Side-chain substitutions in a minibinder against V-type ATP synthase subunit F

The target was V-type ATP synthase subunit F from Eubacteriales, modelled with this sequence: MRIYLISDSHDTFVGMRLSGIKGVLVNSASEAEEEINSILRDKEVGIIVLTERLSSQLKNLVDDIKLNRDLPLIVEIPNRHGSIKDKDYITGYIKESIGIRI

The starting design was a helical minibinder of 79 residues: MSMVEKLVKAVVELVEQGKIHDAATVIIFFLGMNGSDPEEKSEFAEKAYKKLEEKLKKTKKPRDRRRIEKMLEVAEKAQ

Predicted structure:
Amino acid sequence: MRIYLISDSHDTFVGMRLSGIKGVLVNSASEAEEEINSILRDKEVGIIVLTERLSSQLKNLVDDIKLNRDLPLIVEIPNRHGSIKDKDYITGYIKESIGIRI
Amino acid sequence: MSMVEKLVKAVVELVEQGKIHDAATVIIFFLGMNGSDPEEKSEFAEKAYKKLEEKLKKTKKPRDRRRIEKMLEVAEKAQ
């Protein structure tokens, strides 16, 4: 309810669900947009987690949410990266995608 | 510094830069992913919570406070 995943990747959906993050698997950016708009009407969702491909396809909507709303927070995750058990993967993603030097 | 300490520092720095969505990404990656050592998750959650709580006390803008409060909720539930 407070964190919600929208994924176009089956592996990401399964992996996040095993970690206790609920969401939906969608087949298109149009379906993802419908889910996002439904969430925006439901003030109980504080964080939306999106795959990078969906976020890119919905860039205008995502940018509007980030700029013009207090919540939800938008978290973008890679489509193709599999093993989240690897600490080097987590650190590497943060360095490359977010630009924080560690 | 340990990996946990580096990641907590990264969260705080991102918040200080106004990069709230990126800070949330670090938190979600480490706490919500099924690959981290449970002890490290607990240590990260505890340290992140304390640092974000300190930041919240110094934060006056309502928008920023609501965003930090949401991240505190995530870190608290992970403890």

The site centred on hydrophobic strand residues of the target, including I3, I47, L73, V75 and I77, flanked by helices bearing M16 and S19, and Y93, I94 and I98. Charged target residues such as D70 and K87 also lay within reach. The binder rested its second helix across the strands, while its first helix met the target's C-terminal stretch and its fourth met the N-terminus and the loop around D70.

Every structure and binding outcome described here was predicted by computation, and none was measured. Each candidate made one substitution in the current lead, meaning the best design up to that point.

T25I, in the binder's second helix, was predicted to bind far more weakly than the starting design. The threonine had nestled against target V75 and I98, but with isoleucine the model could not place the binder reliably. Those greasy neighbours might seem to suit isoleucine, so one possibility is that there was no room for its extra bulk. The substitution was dropped.

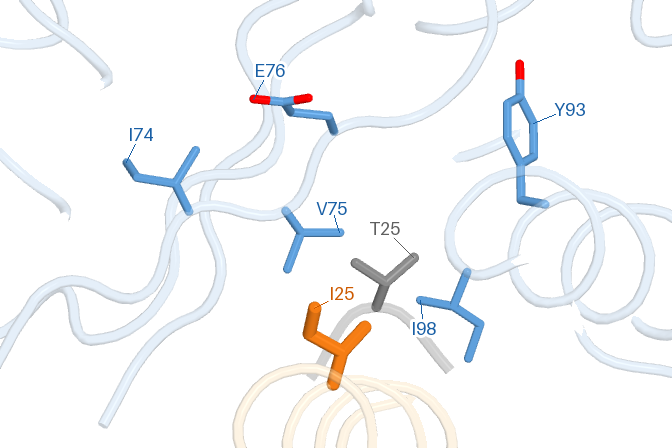
Binder T25I near target V75, Y93 and I98, with the old side chain in gray, the new one in orange and target residues in blue. Only one of the repeated predictions is pictured each time, with dashes for its possible hydrogen bonds; only those that persist from model to model count as bonds in the text.

E73A, in the fourth helix, made the design much less likely to bind, by the model. The glutamate had formed a salt bridge, a pairing of opposite charges, with target R2. The alanine variant had no dependable docked position, so it is only an inference that a side chain this short gave up useful contact. E73 stayed.

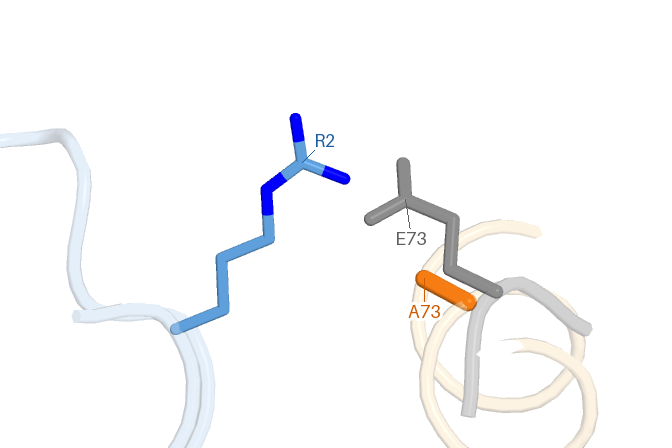
Binder E73A beside target R2, with the variant overlaid on the earlier design's pose.

With R67A, predicted binding also fell steeply. This fourth-helix arginine had hydrogen-bonded to the backbone of target R69 and D70 and leaned against D70 and L73. Alanine's methyl group cannot make those bonds, and the binder's placement became uncertain. The arginine, which was retained, probably helped fasten its helix to the target loop.

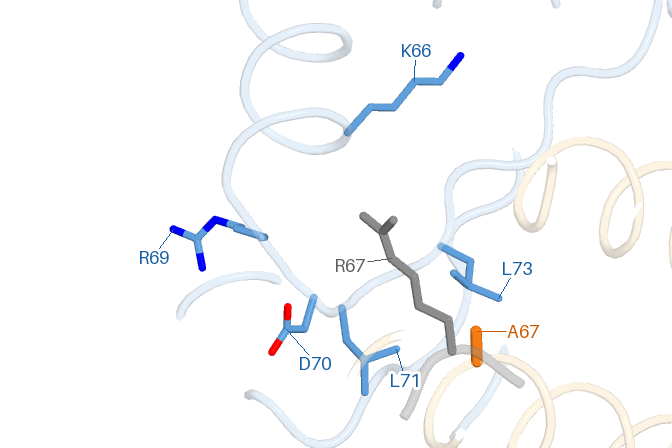
Binder R67A with target K66, R69, D70, L71 and L73.

The L14P candidate was predicted to bind more weakly and was set aside. From the first helix, leucine had touched target I98 and I100, whereas proline kept no consistent contact. Binder K6 also lost target I102, although binder M71 picked up target L73. Proline lacks the backbone NH that a helix uses for hydrogen bonding, so it may have disturbed the helix as well as removing hydrophobic contact.

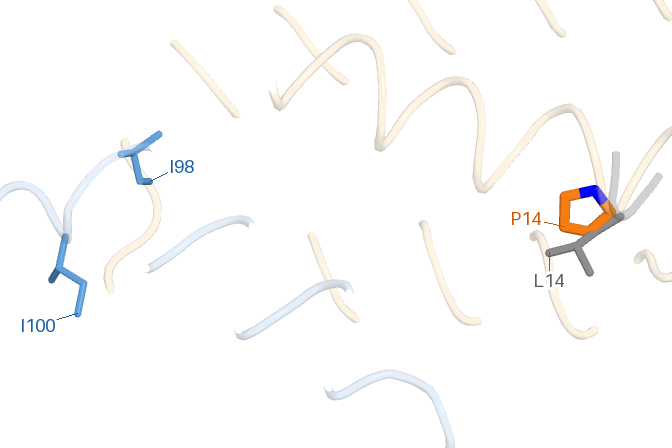
Binder L14P next to target I98 and I100.

M3D, near the start of the first helix, left predicted binding about the same. Methionine had rested against target K87, and aspartate kept that contact while adding a salt bridge. Elsewhere, binder T25 and F30 reached target Y93 and I90 respectively, and the backbone of binder G35 hydrogen-bonded to target D86, while binder M33 lost target I84. The new contacts brought no net benefit, and the starting design remained the current lead.

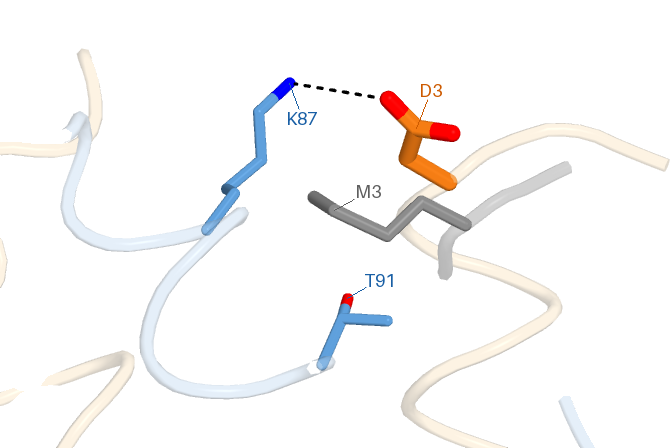
Binder M3D alongside target K87 and T91.

E40Q, in the third helix, was about as likely to bind as the current lead, by the model, and was not adopted. The salt bridge to target K87 became a hydrogen bond. Glutamine is close to glutamate in shape but neutral, which suggests that the charge here contributed little.

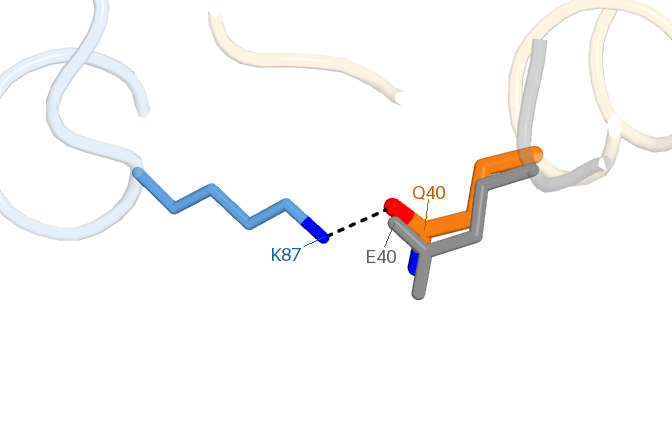
Binder E40Q facing target K87.

G32F, in the second helix, was predicted to bind far more tightly. Glycine had offered only a backbone hydrogen bond to target S19. Phenylalanine preserved that bond and laid its ring against target I3, S19 and I21, while binder K70 lost touch with target I47. The ring probably covered a largely hydrophobic patch that glycine had left open, and replacing a flexible glycine may also have steadied the helix. This candidate became the current lead.

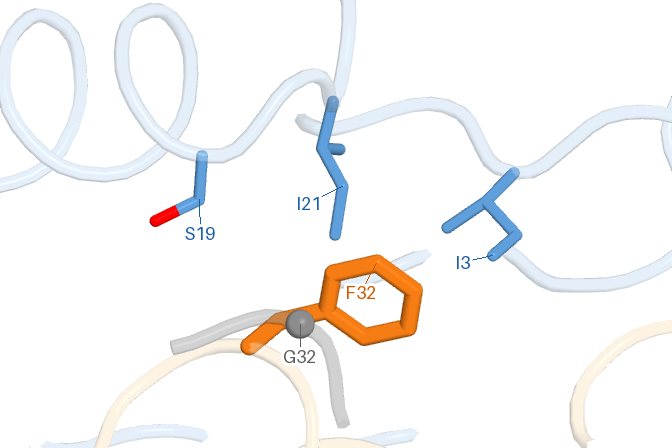
Binder G32F among target I3, S19 and I21.

Added on top of G32F, K70V made the design more likely to bind, by the model. In the current lead, this fourth-helix lysine had touched target M1 and L71. Valine kept both and also met target G46, I47 and L73. A compact, uncharged side chain plausibly suited this nonpolar surface better than a long, charged one. The substitution was carried forward.

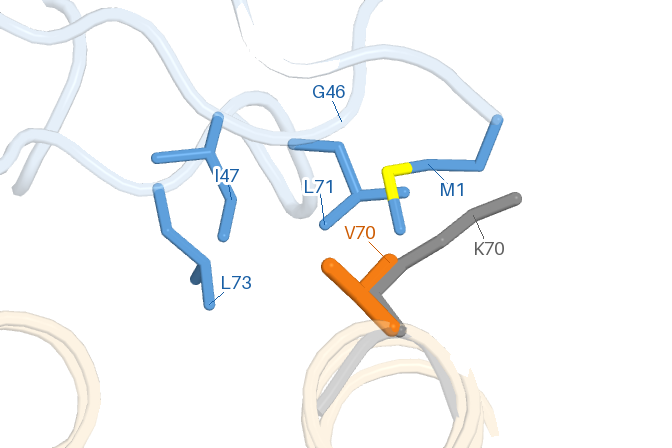
Binder K70V with target M1, G46, I47, L71 and L73.

F29L, back in the second helix, tightened predicted binding further. Phenylalanine had lain against target P78 and Y93, while leucine sat among I77, Y93 and I94. Binder L7 gained target I102, though binder M3 lost target K87 and binder F32 lost target I3. An aliphatic side chain may have fitted between the target's strand and helix more easily than a rigid ring. The current lead now carried G32F, K70V and F29L.

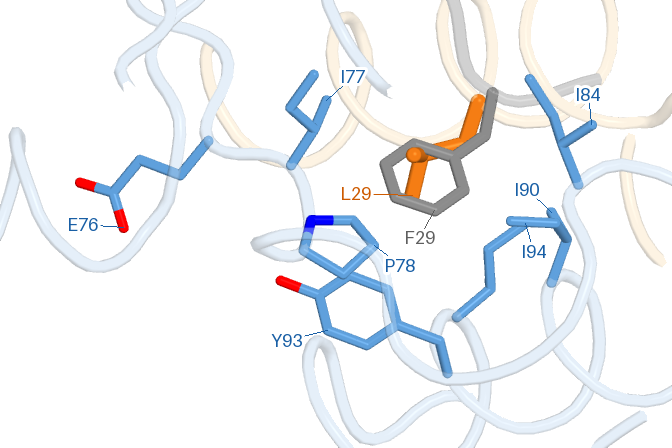
Binder F29L surrounded by target I77, P78, Y93 and I94.

V26F was predicted to bind more weakly than this new lead and was not kept. The second-helix valine had only grazed target I94, I98 and I100. Phenylalanine made firmer contact with I94, but its binder neighbour T25 came away from target I98. The ring may have been too large for the gap, making its own contact at the expense of the packing next door.

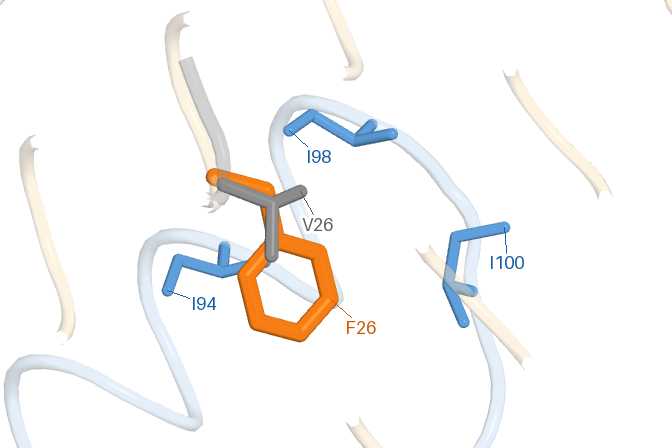
Binder V26F near target I94, I98 and I100.

Swapping in methionine with F30M made no appreciable difference to predicted binding. Phenylalanine at this second-helix position had no lasting contact with the target. Methionine reached target I94, and binder F32 regained target I3, but these additions apparently counted for little. The current lead was unchanged.

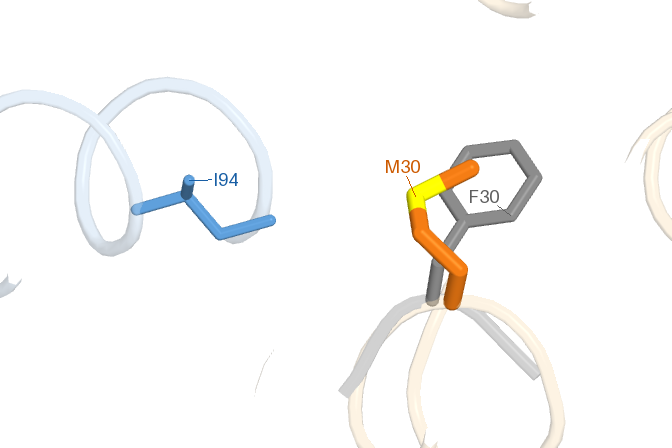
Binder F30M beside target I94.

K77E, a charge reversal in the fourth helix, came out level with the current lead in modelled binding. Lysine had donated a hydrogen bond to the backbone of target M1, and glutamate found no regular partner. A bond to a chain end, which is often mobile and bathed in water, may have been worth little. The lysine stayed.

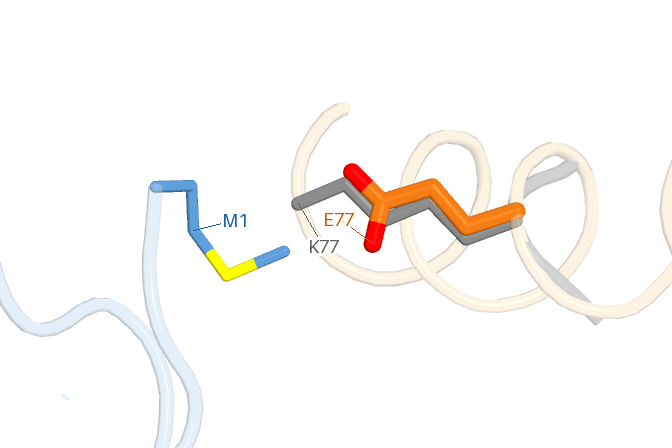
Binder K77E next to target M1.

The R66H candidate was predicted to bind about as tightly as the current lead and was passed over. Arginine had pressed against target D70 and formed a salt bridge with it, while histidine merely brushed target D70 and L71. The bridge seemed dispensable, perhaps because binder R67 still held the same loop.

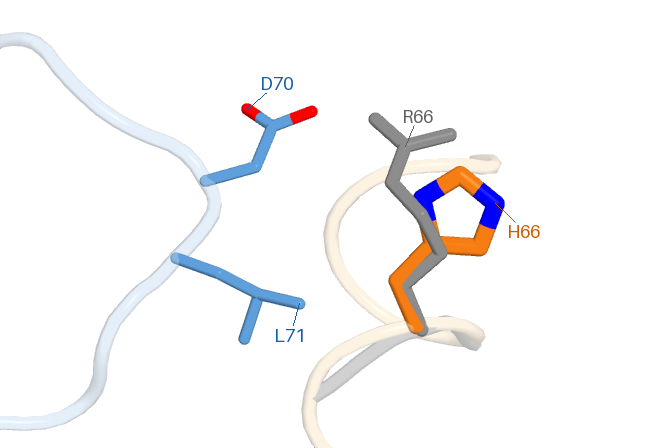
Binder R66H with target D70 and L71.

F32Y left the design about equally likely to bind, by the model. In the current lead, phenylalanine touched target M16, S19 and I21 and made its backbone hydrogen bond to S19, and tyrosine reproduced all of this. The shared ring appeared to do the work, with the hydroxyl adding no new partner. Phenylalanine was retained.

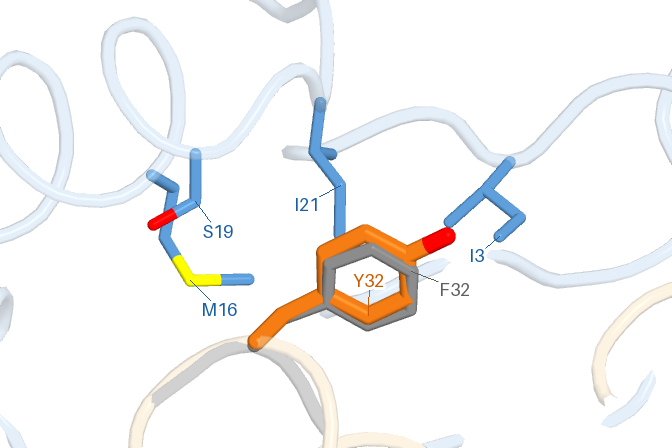
Binder F32Y among target I3, M16, S19 and I21.

With L29M, predicted binding held steady. Leucine had contacted target I77, Y93 and I94; methionine kept Y93 and traded the others for P78 and I90, while binder I28 gained target I47. This hydrophobic region seemed to accept either aliphatic side chain in somewhat different arrangements. Leucine remained in the current lead.

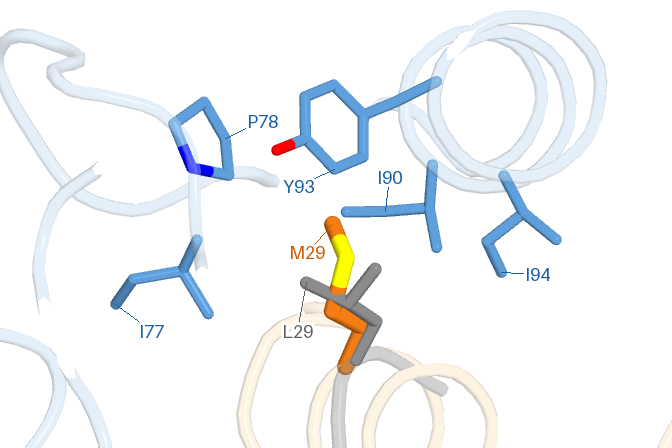
Binder L29M with target I77, P78, I90, Y93 and I94.

A24Y, in the second helix, was predicted to bind much more weakly. Alanine had sat against target L73, and tyrosine reached I47 as well. However, binder I20, V70 and E73 lost target L73, G46 and M1 respectively, even as binder M3 gained target K87 and binder M33 gained target I84. The bulky ring probably acted as a wedge, shifting the binder where alanine had allowed a close approach. It was discarded.

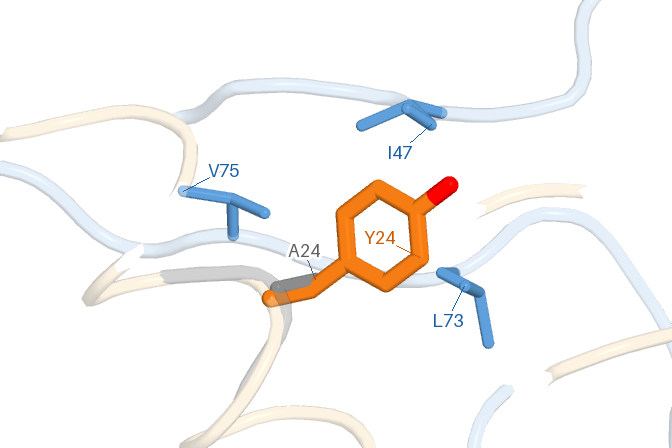
Binder A24Y near target I47, L73 and V75.

E73R had essentially no effect on predicted binding and was not taken up. In the current lead, the glutamate touched target M1 and hydrogen-bonded to its backbone, and arginine kept the contact without the bond. A negative charge was evidently not required here. The contrast with E73A could mean that side-chain length mattered, but alanine was tested in the starting design, where this position paired with target R2, so the two results are not directly comparable.

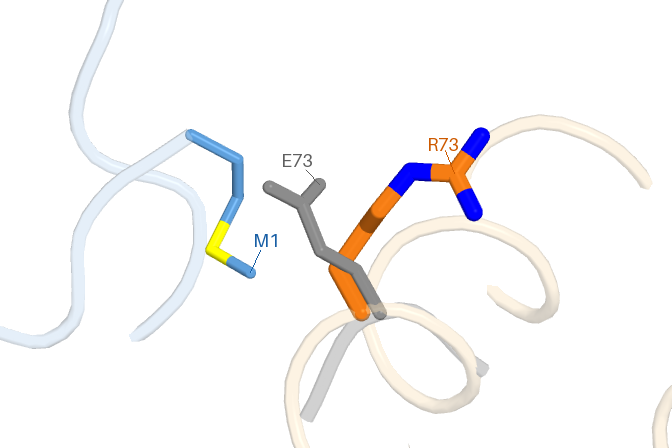
Binder E73R beside target M1.

N34L, in the loop after the second helix, was about as likely to bind as the current lead, by the model. Asparagine had touched target K87, whereas leucine met I84, I90, Y93 and I94. Binder M3 gained target K87 and I90, and binder F30 also reached I90. Meanwhile, binder K6 and L7 lost target I102, and binder A10 lost target I100. The gains may have been cancelled by these losses along the first helix, and asparagine stayed.

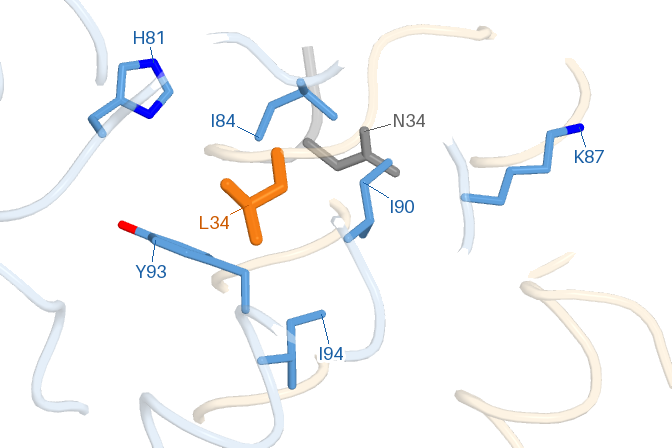
Binder N34L among target I84, K87, I90, Y93 and I94.

E40Q, this time made in the triply substituted lead, again left predicted binding roughly unchanged and was not kept. The salt bridge to target K87 disappeared, and glutamine now had no persistent target contact at all. That reinforced the impression that this charge pair added little.

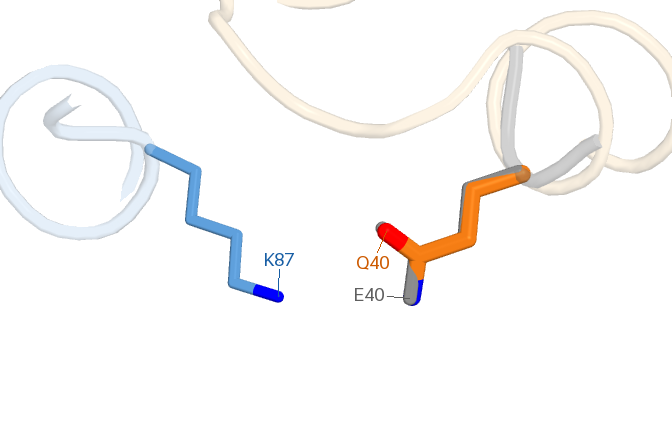
Binder E40Q shown with target K87.

The best design overall combined F29L, G32F and K70V. It had a confidently modelled interface and was predicted to bind far more tightly than the starting design.

Its sequence was: MSMVEKLVKAVVELVEQGKIHDAATVIILFLFMNGSDPEEKSEFAEKAYKKLEEKLKKTKKPRDRRRIEVMLEVAEKAQ

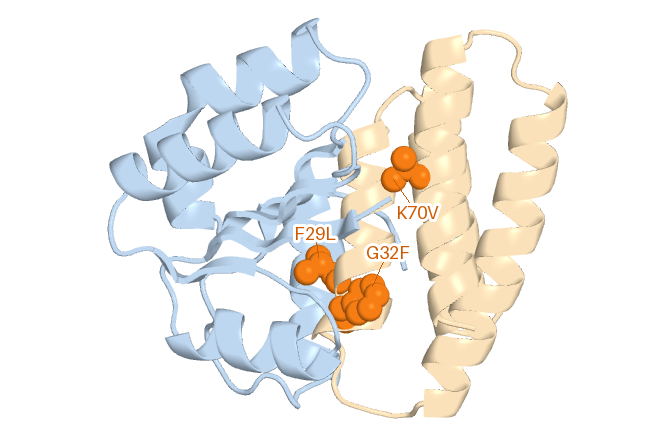
The whole final complex, with the target in pale blue, the binder in pale orange and the side chains changed by F29L, G32F and K70V as orange spheres.

Taken together, the predictions favored a close hydrophobic fit along the binder's second helix, supported by its fourth. Binder position 32 did best with an aromatic ring, either phenylalanine or tyrosine, against target M16, S19 and I21. Binder position 29 suited leucine or methionine beside target Y93, and position 70 suited a compact valine against target G46, I47 and L71. The model also favored keeping binder R67, with its hydrogen bonds to the backbone of target R69 and D70, and binder L14 against target I98 and I100.

The predictions argued against extra bulk at binder positions 24, 25 and 26, where alanine, threonine and valine each outperformed the larger replacement tried. They also disfavored proline at binder position 14 and, at least in the starting design, alanine at 67 or 73. Changes of charge at binder positions 3, 40, 66 and 77 mattered little, and additional contacts alone were no guarantee of improvement. By the model, this target preferred nonpolar side chains sized to the space available, with small residues left where the binder already lay close.